The target was the CdiI immunity protein domain-containing protein from Actinomycetes, and the binder was a small designed protein.

Target sequence: MARIYGEYMSAEERQLTVAEAYEAAYRFVWQYAEREPSNEALQLLLVSMEPTDEAHRTNDPASWPDWVACVSDVGRTALPRLPRA

Starting binder: DLKLAKELLEEIEEAEDVEIILEKKGVGYILTIIVITKKRKIVIEMHKGPSMKKYIEELVEEKGLNPKETAIELVKAQPKKIELALEIQLRKAQ

Predicted starting complex, target first:
């Protein structure tokens, strides 16, 4: 079956839509939040990112547009190193 | 389910005063909602990304909402985050 076999690509080569990349980011944060249920900041971040039933709408209404702005910045700006807490 | 968020909405409806403070912190904000009722003062503090300023400005400037109406919309827009934030505050108060 050419579709099943010929469409496997490494994750490093896969192209994602902005929405698909958001789901990947949500899943990435989710695994850390799952390990640290008592980490309040991490739990609040995860719930803020949570997608709703409506496309492009997140439980925190700022989360999706912040994501879109971040996508626009990829490859265009560098992030400064965070200071040690 | 979402009991604290629903109770907060009822408190806002009955409030004598509501204040919304958006304080810049780094590239984002701290959003504080203060609800004063006959019985108590409720304060909710949440960290927000940079898009929250525009979101609130659209509620106030475009839709013309007063502080009570704005607080209602903010809670309705993010009920799970409000619920968790209130749960955390209750745990710390013990």
């Amino acid at each position: 079956m050419a579709r099943i076999y010929g469409e496997y690509m490494s994750a490093e080569e896969r192209q994602l839509t902005v929405a698909e990349a958001y789901e990947a980011a949500y899943r990435f944060v989710w695994q850390y939040a799952e390990r640290e249920p008592s980490n309040e900041a991490l739990q609040l971040l995860l719930v803020s990112m949570e997608p709703t039933d409506e496309a492009h709408r997140t439980n925190d209404p700022a989360s999706w547009p912040d994501w879109v702005a971040c996508v626009s910045d990829v490859g265009r700006t560098a992030l400064p190193r965070l200071p040690r807490a | 389910d979402l009991k604290l968020a629903k109770e907060l909405l009822e408190e806002i409806e009955e409030a004598e005063d509501v204040e919304i403070i958006l304080e810049k912190k780094g590239v984002g904000y701290i959003l504080t909602i203060i609800v004063i009722t006959k019985k108590r003062k409720i304060v909710i503090e949440m960290h927000k990304g940079p898009s929250m300023k525009k979101y609130i400005e659209e509620l106030v400037e475009e839709k013309g909402l007063n502080p009570k109406e704005t607080a209602i919309e903010l809670v309705k827009a993010q009920p799970k985050k409000i619920e968790l934030a209130l749960e955390i505050q209750l745990r710390k108060a013990q």

Every structure here was modelled, and whether an edit strengthened, weakened or left binding unchanged was likewise a computed judgment, not a measurement.

The first design carried p.Met52Asp, in the binder's second helix. It was predicted to be harmful, so the starting binder remained the current lead. Met52 had rested against the target's Pro61 and Ala62, and the model could not place Asp52 with any confidence. A likely reason is that a short, charged side chain is a poor partner for a proline and an alanine, which offer it mainly nonpolar surface.

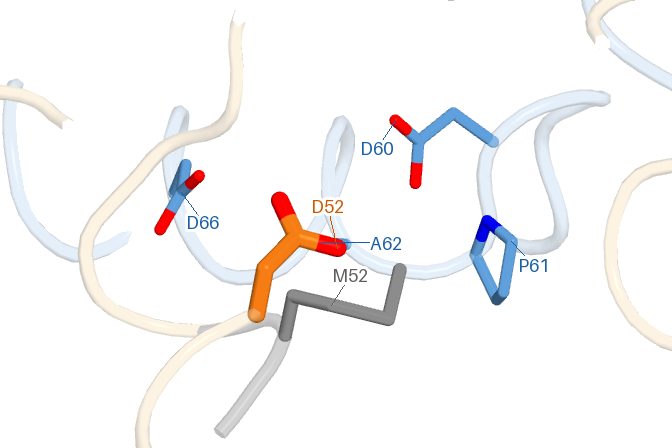
Close-up of p.Met52Asp, with the old side chain in gray, the new one in orange and the target's Asp60, Pro61, Ala62 and Asp66 in blue. Each close-up shows one of several predicted models, with close polar atoms joined by dashes; the text counts only contacts that most of the models share.

Next came p.Lys92Arg, near the end of the binder's fourth helix. This edit was computed to be favorable, and it became part of the current lead. Lys92 had formed a salt bridge with the target's Glu40, and Arg92 formed one too, so the type of contact did not change. Arginine spreads its positive charge over a larger group, which may suit Glu40 better, though the contacts alone don't show why the prediction improved.

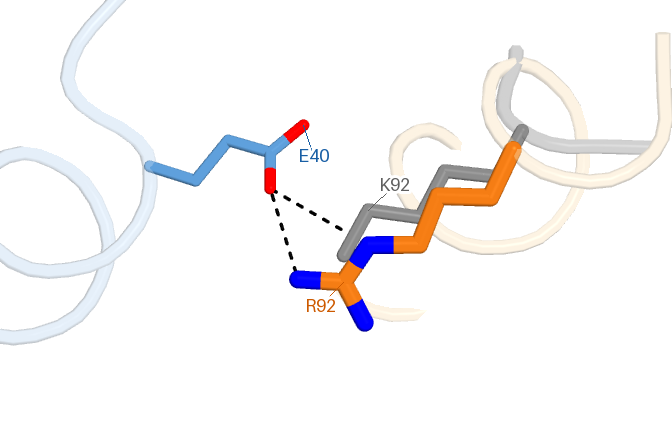
Close-up of p.Lys92Arg beside the target's Glu40.

The following design had p.Lys25Glu, in the binder's first strand. It was predicted to be harmless, with affinity essentially level, and the current lead stayed as it was. Neither Lys25 nor Glu25 made a steady contact with the target. Reversing a charge probably matters little where no target residue is close enough to feel it strongly.

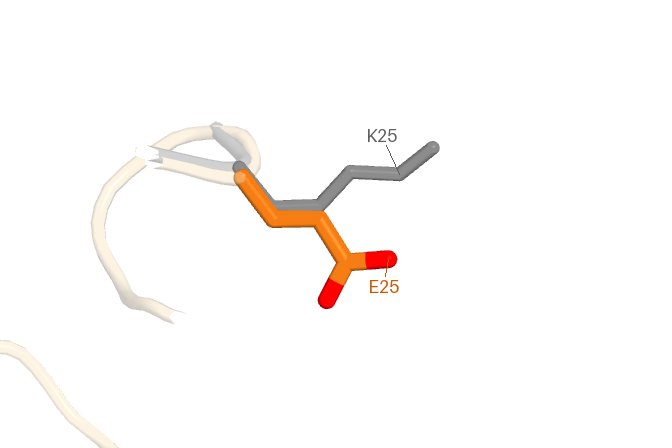
Close-up of p.Lys25Glu, with no target residue close enough to be drawn.

Then two edits arrived together, p.Pro50Glu/p.Arg92Ile, at the start of the second helix and near the end of the fourth. The pair was expected to be a much weaker binder than the current lead, and neither edit was kept. Pro50 had packed against the target's Asp66, and Arg92 had held its salt bridge with Glu40; neither replacement settled into a confident position. Glutamate would bring a negative charge toward Asp66, and isoleucine cannot pair with Glu40 at all. Both changes look unfavorable on charge grounds, but the design could not divide the loss between them.

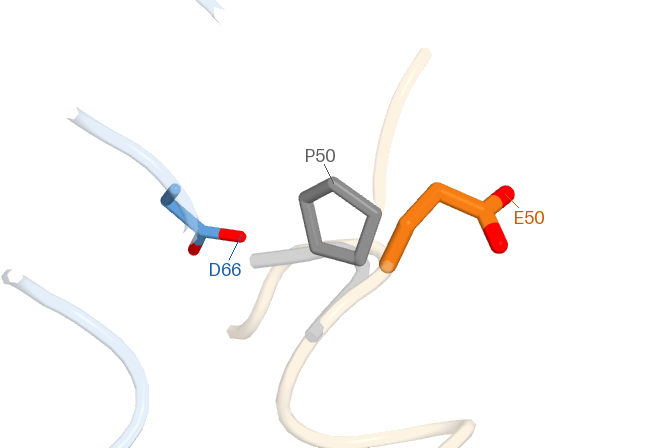
Close-up of p.Pro50Glu beside the target's Asp66.

In the second helix again, the next edit was p.Tyr55Ile. Predicted affinity was about the same, and the current lead kept its tyrosine. Tyr55 had packed on the target's Pro61; Ile55 packed there too and also reached Ala62. One nonpolar surface had replaced another, which may be why the swap cost nothing. It also suggests that an aromatic ring was not essential here.

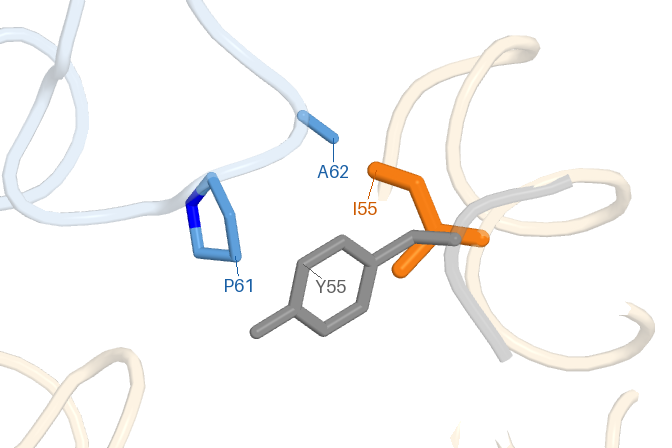
Close-up of p.Tyr55Ile beside the target's Pro61 and Ala62.

Another pair followed, p.Met52Tyr/p.Leu84Met, in the second and fourth helices. The modelled interface deteriorated badly, and both edits were dropped. Tyr52 kept Ala62 but lost the packing that Met52 had on Pro61, while Ser51 and Lys80 of the binder also gave up some of their packing. Met84, by contrast, still lay against the target's Gln43 and Leu44 and added Val47. The lost contacts clustered away from position 84, which hints that the bulky, rigid tyrosine fitted poorly, but the two edits were never separated.

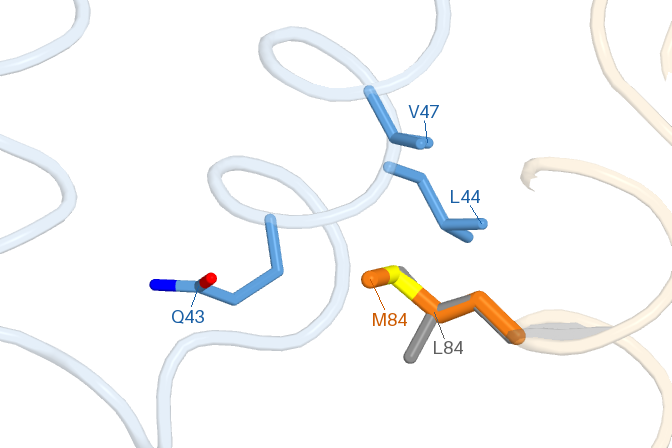
Close-up of p.Leu84Met beside the target's Gln43, Leu44 and Val47.

The next design combined p.Ala77Ser/p.Arg92Lys, at the end of the third helix and near the end of the fourth. It was computed to be unfavorable, so Ala77 and Arg92 stayed in the current lead. Ser77 still packed on the target's Pro61, and Lys92 still made a salt bridge with Glu40. The second edit simply undid the earlier change to arginine, which had been predicted to help, so it could account for some or all of the loss. What serine contributed remained unknown.

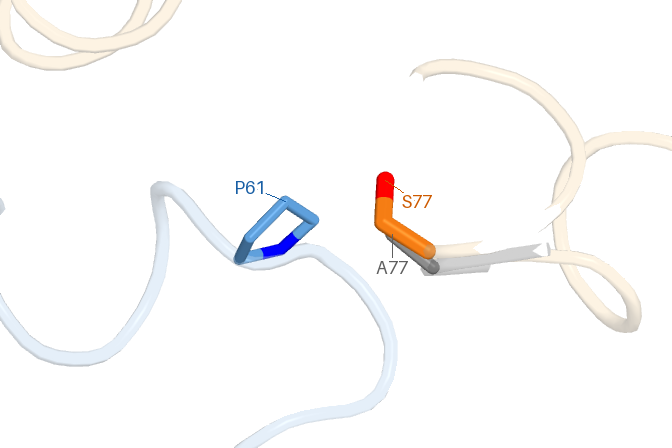
Close-up of p.Ala77Ser beside the target's Pro61.

Position 55 came up again with p.Tyr55Asp. This design was expected to be a weaker binder than the current lead, which kept Tyr55. The tyrosine's packing on Pro61 disappeared, and Asp55 made only slight contact with Ala62. Nearby, the binder's Ser51 lost its packing on Ala62 and Pro65, along with one of its hydrogen bonds to Asp66. Isoleucine had been tolerated at this position and aspartate was not, which fits a site that wants a nonpolar side chain rather than a small charged one.

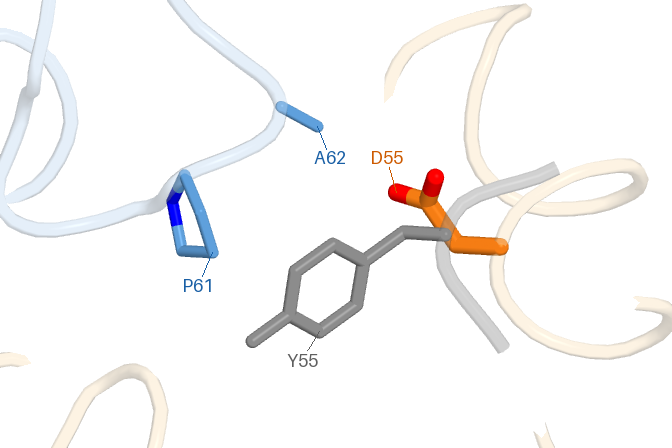
Close-up of p.Tyr55Asp beside the target's Pro61 and Ala62.

Two edits in the fourth helix came next, p.Leu84Val/p.Ile88Arg. Together they were predicted to be severely harmful, and the current lead retained Leu84 and Ile88. Leu84 had packed on the target's Gln43 and Leu44, and Ile88 on Glu40 and Leu44. Neither new side chain could be placed with confidence. Valine is shorter than leucine, and arginine puts a charge where a nonpolar side chain had met Leu44; either could have weakened this patch, and the pair did not show which mattered more.

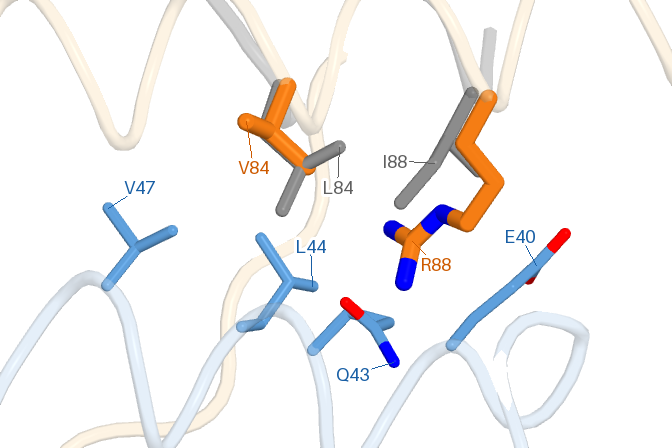
Close-up of p.Leu84Val/p.Ile88Arg beside the target's Glu40, Gln43, Leu44 and Val47.

The next design carried p.Lys48Gln, in the binder's third strand. Predicted affinity was higher, and Gln48 joined the current lead. That may be surprising, because Lys48 had packed on the target's Asp60 and formed a salt bridge with it, whereas Gln48 only grazed the same residue. The contacts did not explain the gain. They did suggest that this particular charge pair was not worth as much as it looked.

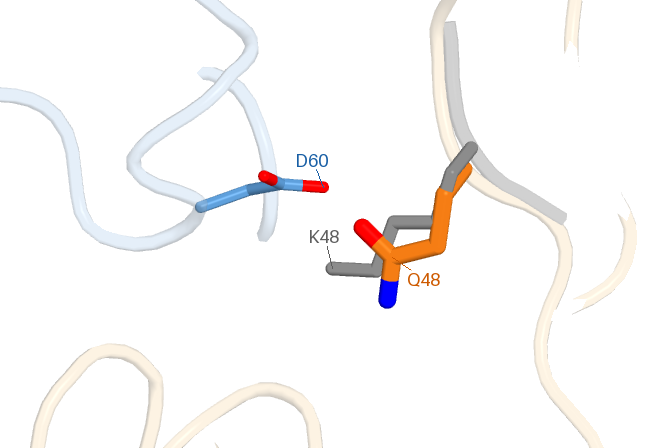
Close-up of p.Lys48Gln beside the target's Asp60.

With that lead in place, p.Lys25Glu was tried a second time. The edit was again predicted to be harmless, neither raising nor lowering affinity noticeably, and Lys25 stayed. As before, neither side chain had a steady contact with the target. The new glutamine at position 48 had not altered the picture, consistent with position 25 lying outside the working interface.

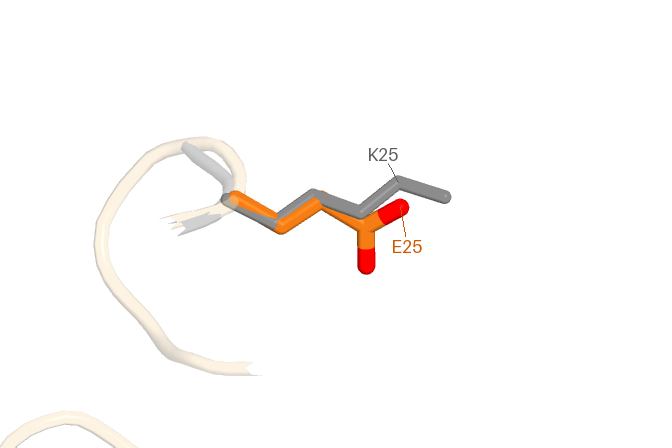
Close-up of p.Lys25Glu in the newer lead, with no target residue close enough to be drawn.

Back in the second helix, the next edit was p.Met52Val. The modelled interface deteriorated, and Met52 was retained. The methionine had packed on Pro61 and Ala62; Val52 had only a faint contact with Ala62. Gln48 picked up a hydrogen bond to Asp60, but that did not offset the loss. Valine is nonpolar, like methionine, but shorter, so reach probably counted here as well as polarity.

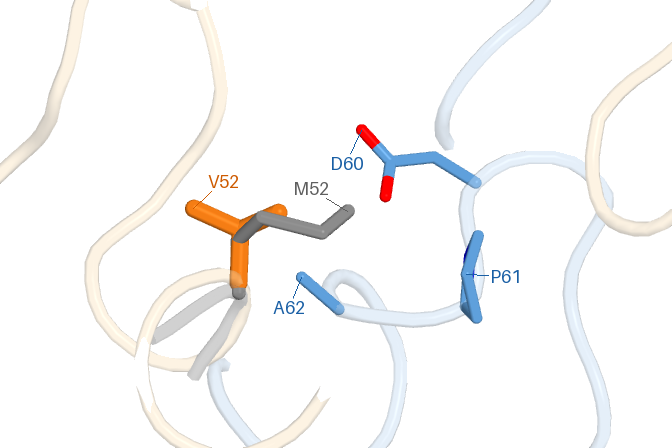
Close-up of p.Met52Val beside the target's Asp60, Pro61 and Ala62.

Another pair followed, p.Asp1Ser/p.Gln78Met, at the binder's first residue and in the loop leading into its fourth helix. The design was expected to be a stronger binder, and both edits entered the current lead. Position 1 had no steady target contact before or after. Gln78 had packed on Pro61, while Met78 packed on both Pro61 and Asp60. The backbone of the binder's Lys81 gained a hydrogen bond to Asn59, although Arg91 lost a salt bridge with Glu40. Methionine's larger nonpolar surface against Pro61 is a reasonable explanation, but the pair alone could not prove it.

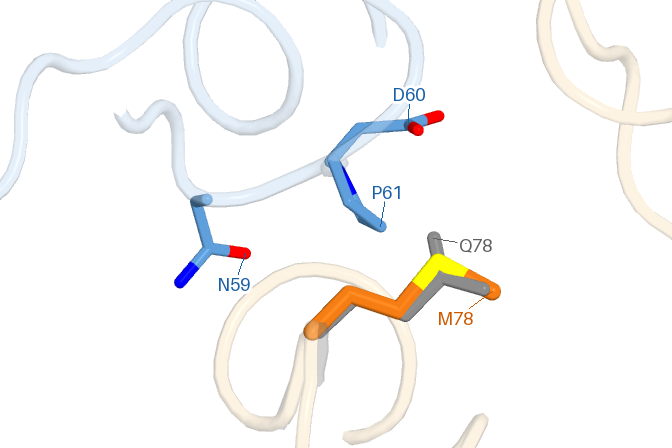
Close-up of p.Gln78Met beside the target's Asn59, Asp60 and Pro61.

Next came p.Lys81Leu, in the fourth helix. It was predicted to be neutral, and the current lead kept Lys81. The lysine had been busy: it packed on Val47, Ser48 and Asp60, hydrogen-bonded to Ser48 and Asn59, and formed a salt bridge with Asp60. Leu81 kept only the packing on Val47 and Asp60, while Gln48 gained a hydrogen bond to Asp60. Leucine's nonpolar fit against Val47 may have made up for the polar contacts that were lost.

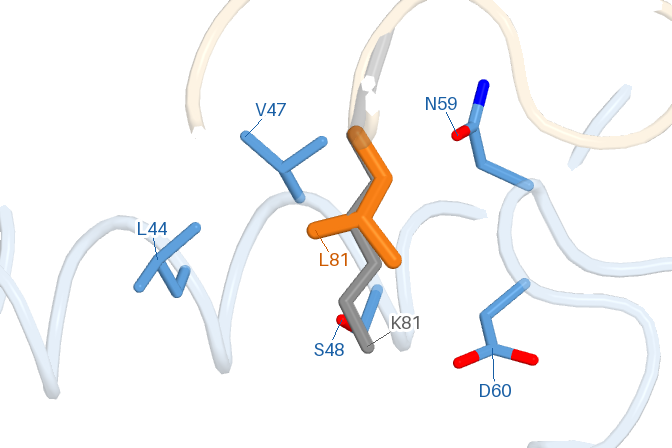
Close-up of p.Lys81Leu beside the target's Leu44, Val47, Ser48, Asn59 and Asp60.

One turn further along that helix, the next edit was p.Leu84Ile. It was computed to be unfavorable, and Leu84 stayed. Leucine had packed on Gln43, Leu44 and Val47; isoleucine held on to Leu44 and Val47 but lost Gln43. The two side chains are equally greasy and have the same number of atoms, so the difference probably lay in shape, with isoleucine's branch sitting closer to the backbone.

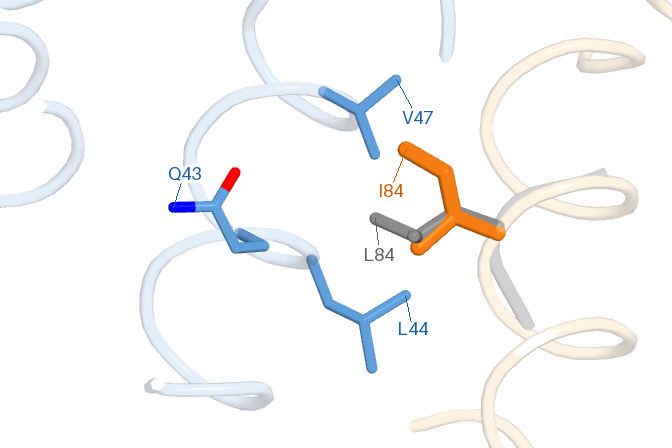
Close-up of p.Leu84Ile beside the target's Gln43, Leu44 and Val47.

Then the loop position changed again, with p.Met78Ser. Predicted affinity was lower, so Met78 remained in the current lead. The packing on Asp60 and Pro61 gave way to a hydrogen bond from the Ser78 side chain to the backbone of Asn59. Met52 also lost its packing on Pro61, and Lys81 lost its backbone hydrogen bond to Asn59. A small polar side chain probably could not replace the nonpolar cover that methionine gave to Pro61.

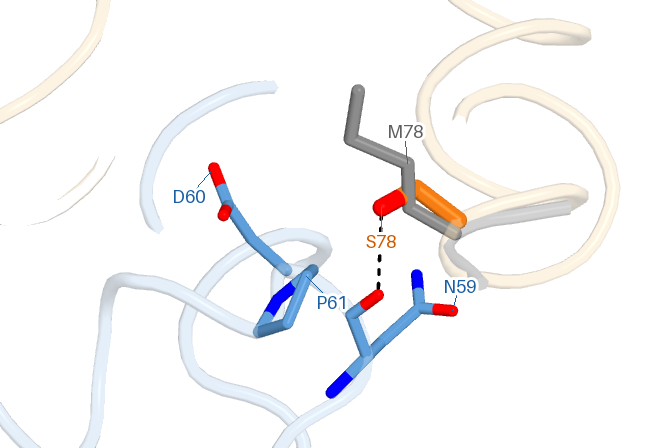
Close-up of p.Met78Ser beside the target's Asn59, Asp60 and Pro61.

The next design had p.Arg91Asp, close to the end of the fourth helix. It was predicted to be harmless, with no clear shift in affinity, and Arg91 was kept. In the current lead, Arg91 made only marginal contact with Glu40, and Asp91 made no steady contact at all. With so little interaction to lose, even a reversed charge apparently made no difference.

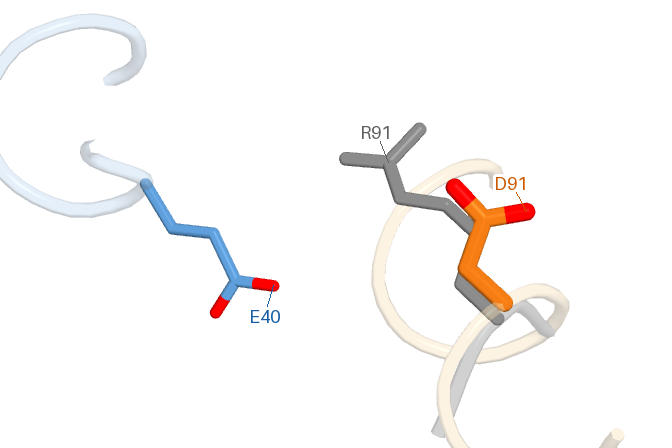
Close-up of p.Arg91Asp beside the target's Glu40.

That left the current lead as the best design overall, carrying p.Asp1Ser/p.Lys48Gln/p.Gln78Met/p.Lys92Arg relative to the start. It was predicted to bind far more strongly than the starting binder.

Best design: SLKLAKELLEEIEEAEDVEIILEKKGVGYILTIIVITKKRKIVIEMHQGPSMKKYIEELVEEKGLNPKETAIELVKAMPKKIELALEIQLRRAQ

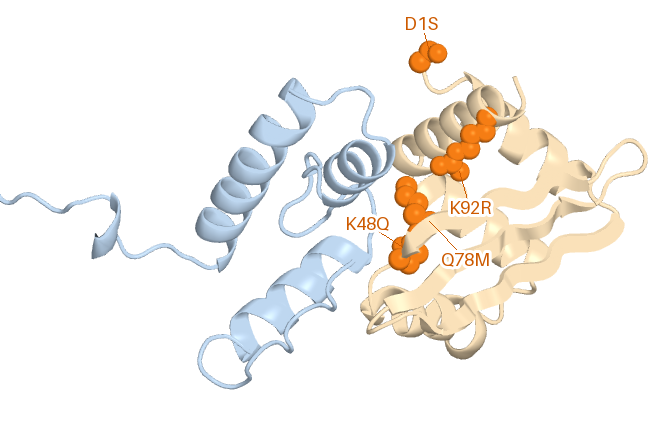
The whole final complex, with the target in pale blue, the binder in pale orange and the side chains that differ from the start shown as orange spheres.

So what did this target want from a binder? The predictions favored a nonpolar surface over Pro61 and Ala62. Position 52 needed the length and flexibility of methionine: aspartate and valine were each predicted to be worse, and tyrosine did badly in a pair. Position 55 accepted tyrosine or isoleucine but not aspartate. At position 78, methionine was favored over serine; its advantage over glutamine was less certain, because that edit came with another.

Along the target's Leu44 and Val47, position 84 favored leucine. Even isoleucine was predicted to cost affinity, while methionine and valine appeared only in pairs that fared badly. Ile88 looked worth keeping, though arginine there was tested only alongside another edit. Next to Glu40, position 92 favored a positive charge, with arginine ahead of lysine.

Charge elsewhere was less decisive. Near Asp60, glutamine was favored over lysine at position 48, and leucine matched lysine at position 81, so more salt bridges did not mean better predicted binding. Negative charge facing Asp66 at position 50 is best avoided, with the caution that it was tried only in a pair. Positions 25 and 91 tolerated a reversed charge, leaving them freer to change for other reasons. Ser51 and Lys80 made several contacts in the final model, but neither was ever edited, so their importance remained an open question.